Point mutations in a minibinder against a DUF1059 domain-containing protein

The target was a DUF1059 domain-containing protein from Chloroflexota, or possibly one domain of it: MPTQYVRCNWMLSLALDENGDPCRYMAQAETADDVVADVSKHIQSVHGIDPADLQNNIRAVTKPIRTKPLGTRAPGEH

The starting binder was a 67-residue miniprotein: SNNSMADRMIAFLKREFAKEQAKLEAHMAKVKNKENDERSDKELAQIQAYMATIITLVMMIFALKAQ

The two are predicted to dock like this:
Amino acid sequence: MPTQYVRCNWMLSLALDENGDPCRYMAQAETADDVVADVSKHIQSVHGIDPADLQNNIRAVTKPIRTKPLGTRAPGEH
Amino acid sequence: SNNSMADRMIAFLKREFAKEQAKLEAHMAKVKNKENDERSDKELAQIQAYMATIITLVMMIFALKAQ
């Protein structure tokens, strides 16, 4: 299994970090379950949102890391 | 407070939550066929819209249970 990841702003588009900037947190791990656990701790501790009922939704949006060389990304990719 | 009214509202919100989860899952199954691409602006906006609705429903259910 390739490394899995999710970005906080895929779920919480308006969330801010501790400095008042848009949240840029990314969780990555060898399994989707570990990614879900990681980002769940983040959204609870940083954004105050209880992740208990969101586990399946976070898993659904988790994806493998792309391994394309730099320079093939289009401008404005997330 | 009227617990039977709150229970009926919670049941309704739980049904809406399941519907929105199904929409997110259907969307994710459709977009998974786009291998090796970063999420486009349109794809991301749709995911964020589903997630905003889901999170709102969870928060409403929690607030009703806390009464």

Every structure and every change in binding described here was computed, and none was measured.

1. The first candidate carried the binder mutation K32L, and its predicted binding was far weaker than that of the parent, meaning the best design so far. K32, in the binder's first helix, had only grazed the target's A60. With leucine there, the complex could no longer be modelled reliably. The mutation traded a charged, hydrogen-bonding tip for plain hydrocarbon, but so faint a contact did not explain so large a loss. Lysine stayed.

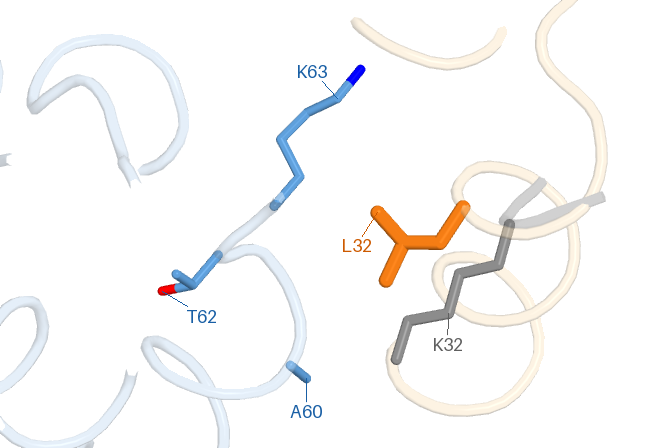
K32L laid onto the parent's pose, with the old side chain in gray, the new one in orange, and target residues A60, T62 and K63 in blue. Each close-up shows one of several predicted models, with close polar atoms joined by dashes; some don't hold up in repeat predictions, and the text doesn't count them.

2. D37A, in the loop between the binder's helices, also underperformed badly in silico and was dropped. D37 had made a hydrogen bond to the target's K63, and the alanine candidate found no convincing placement on the target. That bond came from the binder's backbone, which alanine also has, so the cause may have been indirect, perhaps a change in the loop's preferred shape.

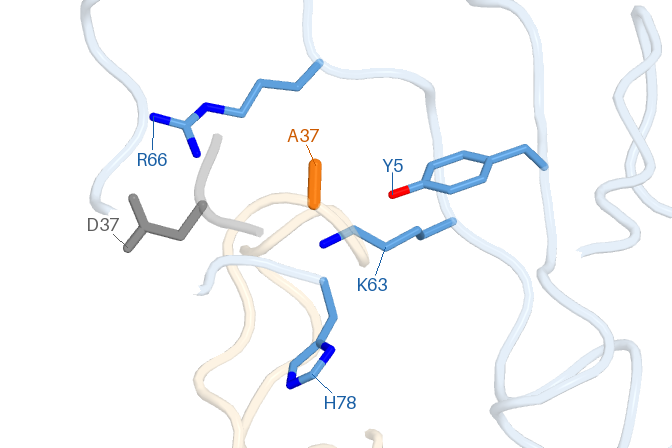
D37A laid onto the parent's pose, with target residues Y5, K63, R66 and H78.

3. With L24S, the design became much less likely to bind, by the model. L24 had reached from the first helix to rest against the target's N57 and V61, and with serine the binding arrangement became uncertain. Serine is short and polar, and probably could not cover a nonpolar side chain like valine the way leucine did. The parent was kept.

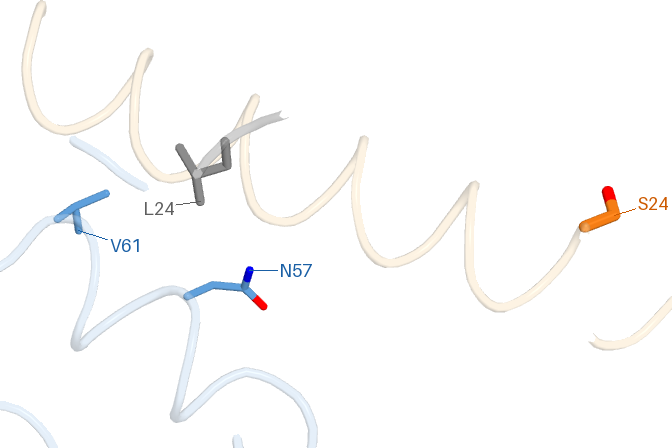
L24S superimposed on the parent's pose, beside target residues N57 and V61.

4. Next came Q48R, in the second helix, and predicted binding fell sharply. Q48 had hydrogen-bonded to the backbone of the target's N9 while lying against its W10 and S13. The arginine candidate gave no dependable complex. Arginine can donate hydrogen bonds too, but it is longer and charged, and presumably fitted this spot less well than a neutral amide. Glutamine remained.

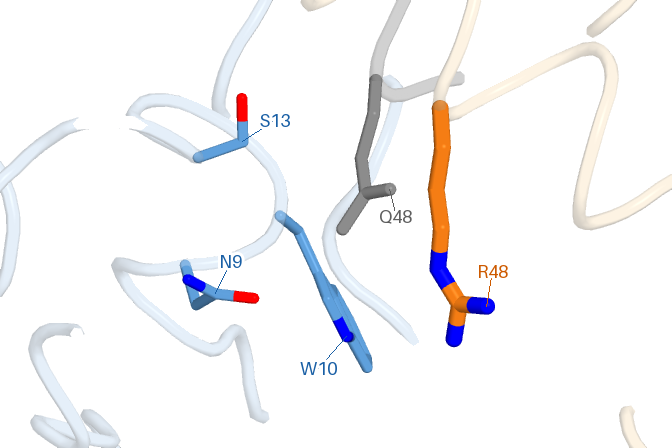
Q48R with the target's N9, W10 and S13.

5. F17Y left the candidate far behind the parent in silico, and it was set aside. F17, in the first helix, had made only glancing contact with the target's D53 and N57, yet the tyrosine version could not be placed with any certainty. The contacts did not account for this. One possibility is that the added hydroxyl was hard to accommodate where the ring sat.

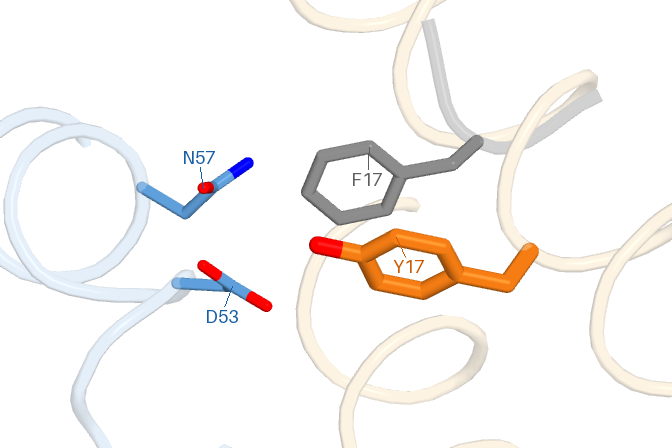
F17Y near the target's D53 and N57.

6. F62K, near the end of the second helix, strengthened predicted binding. F62 had made no lasting contact with the target, whereas lysine formed a salt bridge with the target's D50. Farther along the interface, the binder's M51 also gained contact with the target's V61. A flexible, positive side chain probably suited this acidic part of the target better than an unengaged aromatic ring. This candidate became the parent.

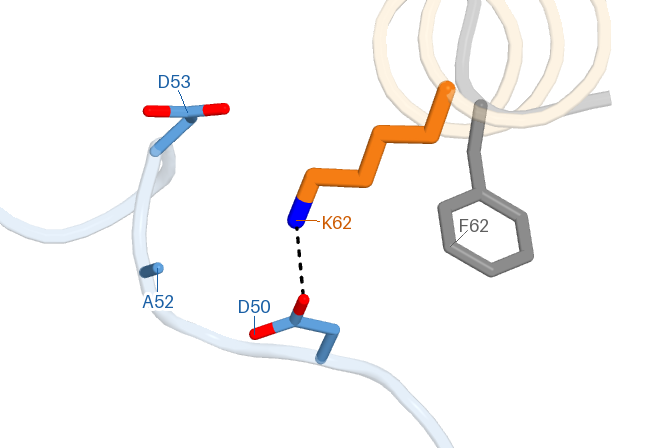
F62K with target residues D50, A52 and D53.

7. On that new parent, F17M made predicted binding much weaker. Phenylalanine had brushed the target's D53 and N57, and methionine held no consistent contact at all. Since both tyrosine and methionine had fared poorly, neither an aromatic ring nor nonpolar character seemed sufficient alone. Phenylalanine's particular shape may have mattered, possibly for the binder's own packing, and it was retained.

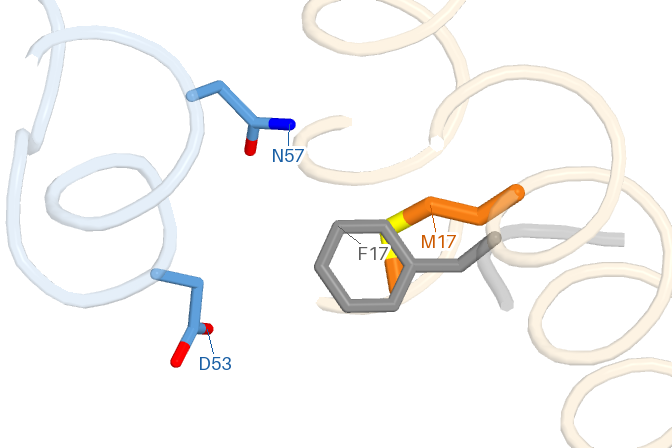
F17M alongside target residues D53 and N57.

8. The I54Y candidate was far less likely to bind, by the model, and went no further. The binder's I54, in the second helix, had sat against the target's N57, and with tyrosine no trustworthy binding mode emerged. Side chains from both binder helices gathered around that asparagine, so a large ring probably had too little room.

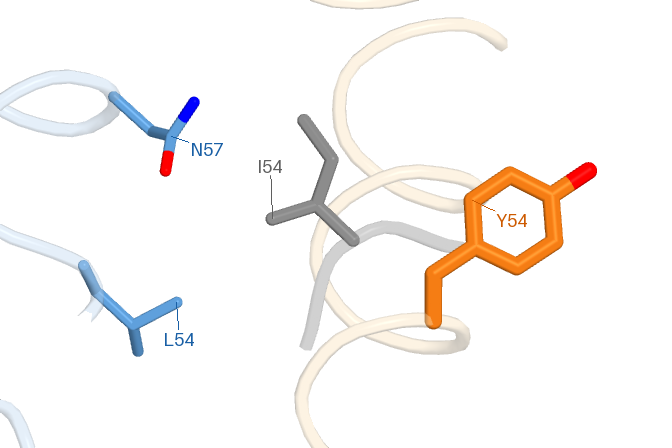
I54Y laid onto the parent's pose, with the target's L54 and N57.

9. Q21S, in the first helix, outperformed the parent in silico. Glutamine had hydrogen-bonded to the target's N57, and serine did the same with a much shorter side chain. The binder's F17 now settled against that asparagine as well. A plausible reading is that serine preserved the polar link while letting its neighbors fit more closely. The mutation was carried forward together with F62K.

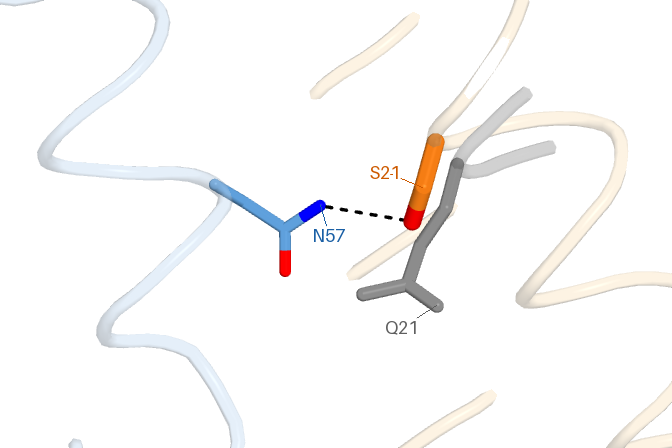
Q21S and the target's N57.

10. D37Y left predicted binding about where it was. In this parent, the loop residue D37 had no persistent contact with the target, while tyrosine made a hydrogen bond through its own backbone to the target's K63. The added bond brought no clear benefit, so aspartate stayed. Its negative charge appeared dispensable here, although the contacts did not reveal why tyrosine was tolerated when alanine, on an earlier parent, was not.

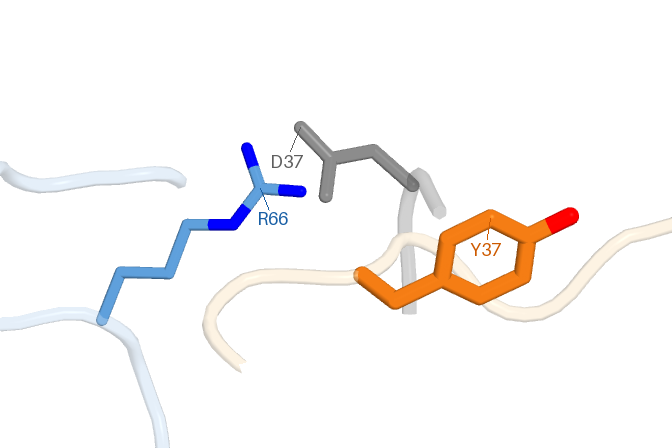
D37Y with the parent laid onto the candidate's pose, showing target residue R66.

11. Another loop mutation, E35W, performed on a par with the parent in silico. E35 had leaned on the target's R66 and formed a salt bridge with it, whereas tryptophan merely skimmed the target's K63. Losing the charge pair carried no evident cost, perhaps because salt bridges between flexible loops compete with water and often contribute little. The parent was unchanged.

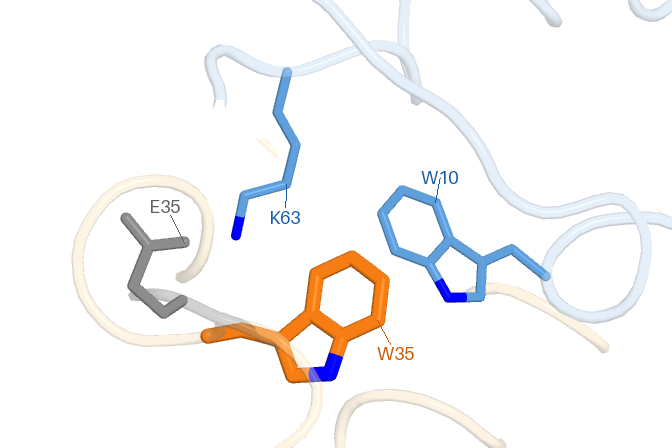
E35W with the parent overlaid on the candidate's pose, showing the target's W10 and K63.

12. At the same position, E35V was about as likely to bind as the parent, by the model. Valine gave up the salt bridge and kept only a faint touch on the target's R66. A large aromatic residue and a small branched one had now each replaced glutamate with little consequence, suggesting that the interface depended little on this side chain. Valine was not adopted.

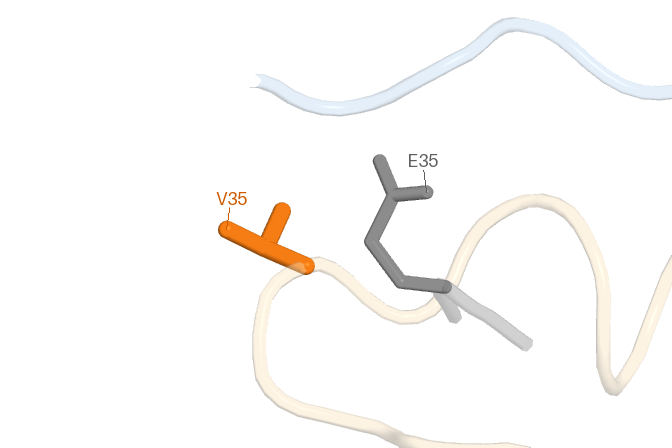
E35V with the parent laid onto the candidate's pose and no target residue near enough to draw.

13. Q48Y greatly weakened predicted binding and was discarded. Tyrosine still bonded to the backbone of the target's N9 and lay against its W10 and S13, but glutamine's hydrogen bond to the N9 side chain gave way to simple packing. The binder's R39 gained contact with the target's K63 and a bond to the backbone of its V61. Meanwhile, the binder's F17, M51 and V58 lost their respective contacts with the target's N57, V61 and L54. The bulky ring may have kept its local partners at the price of shifting both helices.

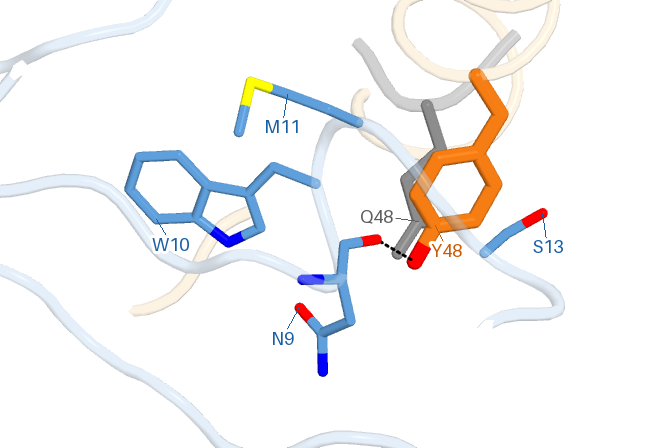
Q48Y among target residues N9, W10, M11 and S13.

14. K32H made no appreciable difference in silico. In this parent, K32 hydrogen-bonded to the target's backbone at A60 and T62. Histidine kept the bond to A60 and rested against the target's K63, while the binder's M51 lost touch with the target's V61. Set beside the leucine result, this suggested that position 32 needed a side chain able to hydrogen-bond, though not necessarily lysine. The parent kept K32.

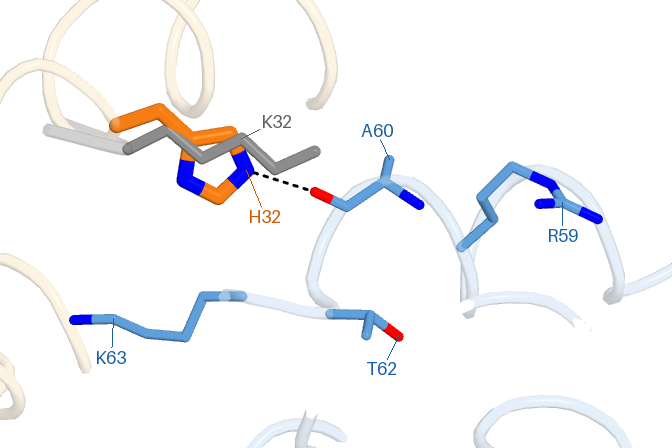
K32H with the target's R59, A60, T62 and K63.

15. With R39P, in the loop, the design was more likely to bind, by the model. R39 had held its positive charge near the target's K63, which is also positive. Proline removed that pairing and nestled against the target's W10. Elsewhere, the binder's M28 met the target's A60, the backbone of its D37 bonded to the target's K63, and its E38 formed a salt bridge with the target's R7. Relief of repulsion, new packing and a stiffer loop could each have helped. This candidate became the parent.

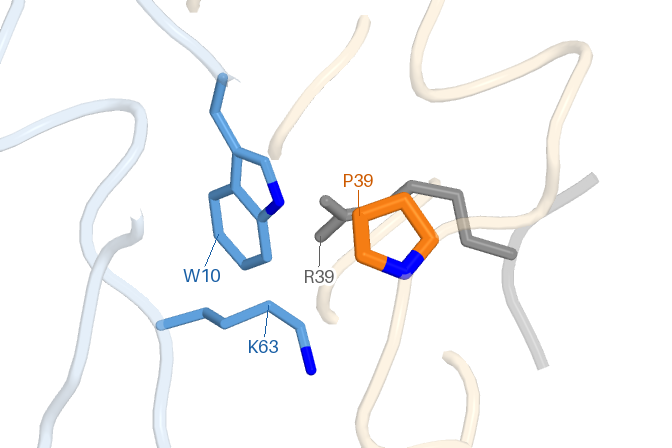
R39P beside target residues W10 and K63.

16. One residue away, E38V left predicted binding essentially unchanged. E38 had a hydrogen bond to the target's Y5 and the salt bridge to its R7, whereas valine only lightly touched the target's Y5 and K63. The binder's P39 picked up contact with K63, which may have offset the loss. The result also hinted that the salt bridge was not essential to the benefit of R39P. Glutamate was kept.

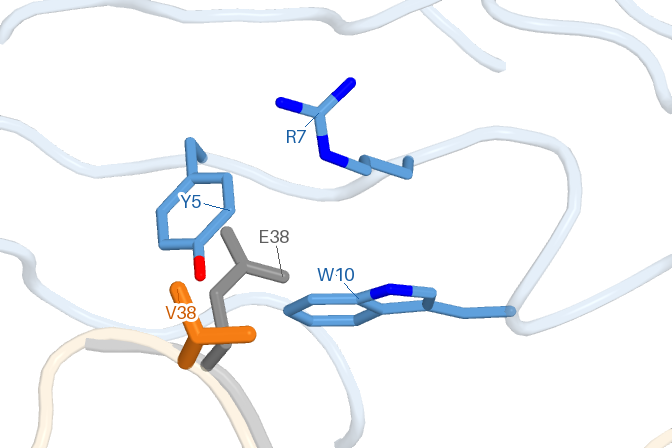
E38V with target residues Y5, R7 and W10.

17. K62R roughly matched the parent in silico. Arginine preserved lysine's salt bridge with the target's D50, lay against that residue, and added hydrogen bonds to the target's backbone at D50 and A52. These extra contacts brought no clear gain, which suggested that the positive charge shared by both residues was what mattered. Lysine stayed in place.

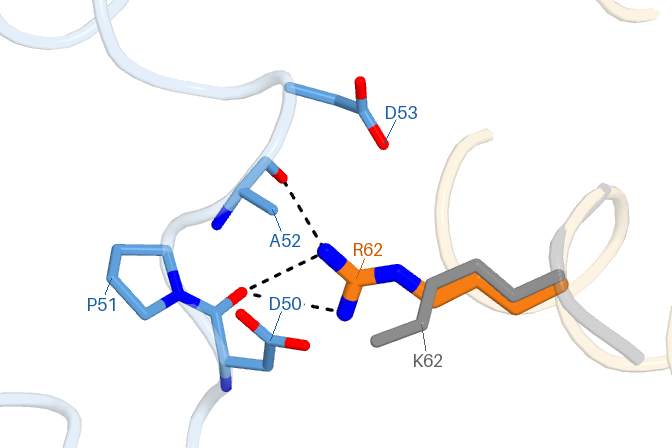
K62R near the target's D50, P51, A52 and D53.

The best design overall was candidate 15, which combined Q21S, R39P and F62K. Its predicted binding was far stronger than that of the starting binder, and its interface was modelled with confidence.

Its sequence was: SNNSMADRMIAFLKREFAKESAKLEAHMAKVKNKENDEPSDKELAQIQAYMATIITLVMMIKALKAQ

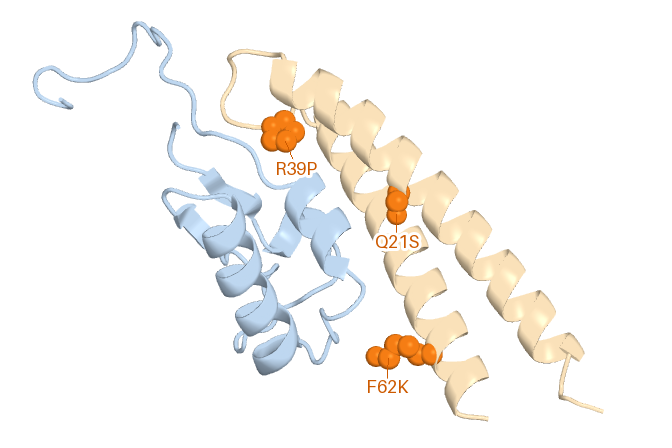
The whole final complex, with the target in pale blue, the binder in pale orange, and the side chains changed by Q21S, R39P and F62K as orange spheres.

For this target, the predictions favored two helices presenting a closely fitted, mostly nonpolar face. The target's N57 lay at the center, surrounded by the binder's F17, L24, M51 and I54 and hydrogen-bonded by S21, where a short polar side chain did better than a long one. The binder's L24 and M28 covered the target's A60 and V61, its I55 and V58 met the target's L54, and its P39, L44 and I47 gathered around the target's W10. Several of these positions were never varied, so their roles rested on the modelled structure alone.

Around that face, the predictions favored glutamine at binder position 48 to bond with the target's N9, lysine or histidine at 32 to reach the target's backbone at A60, and lysine or arginine at 62 to pair with the target's D50. At 39, they preferred proline to a positive charge beside the target's K63. The loop salt bridges from positions 35 and 38 appeared optional, and additional contacts did not by themselves improve a candidate.

The changes to avoid, by the model, were larger side chains at 48 and 54, a small polar residue at 24, leucine at 32, alanine at 37, and tyrosine or methionine in place of the phenylalanine at 17.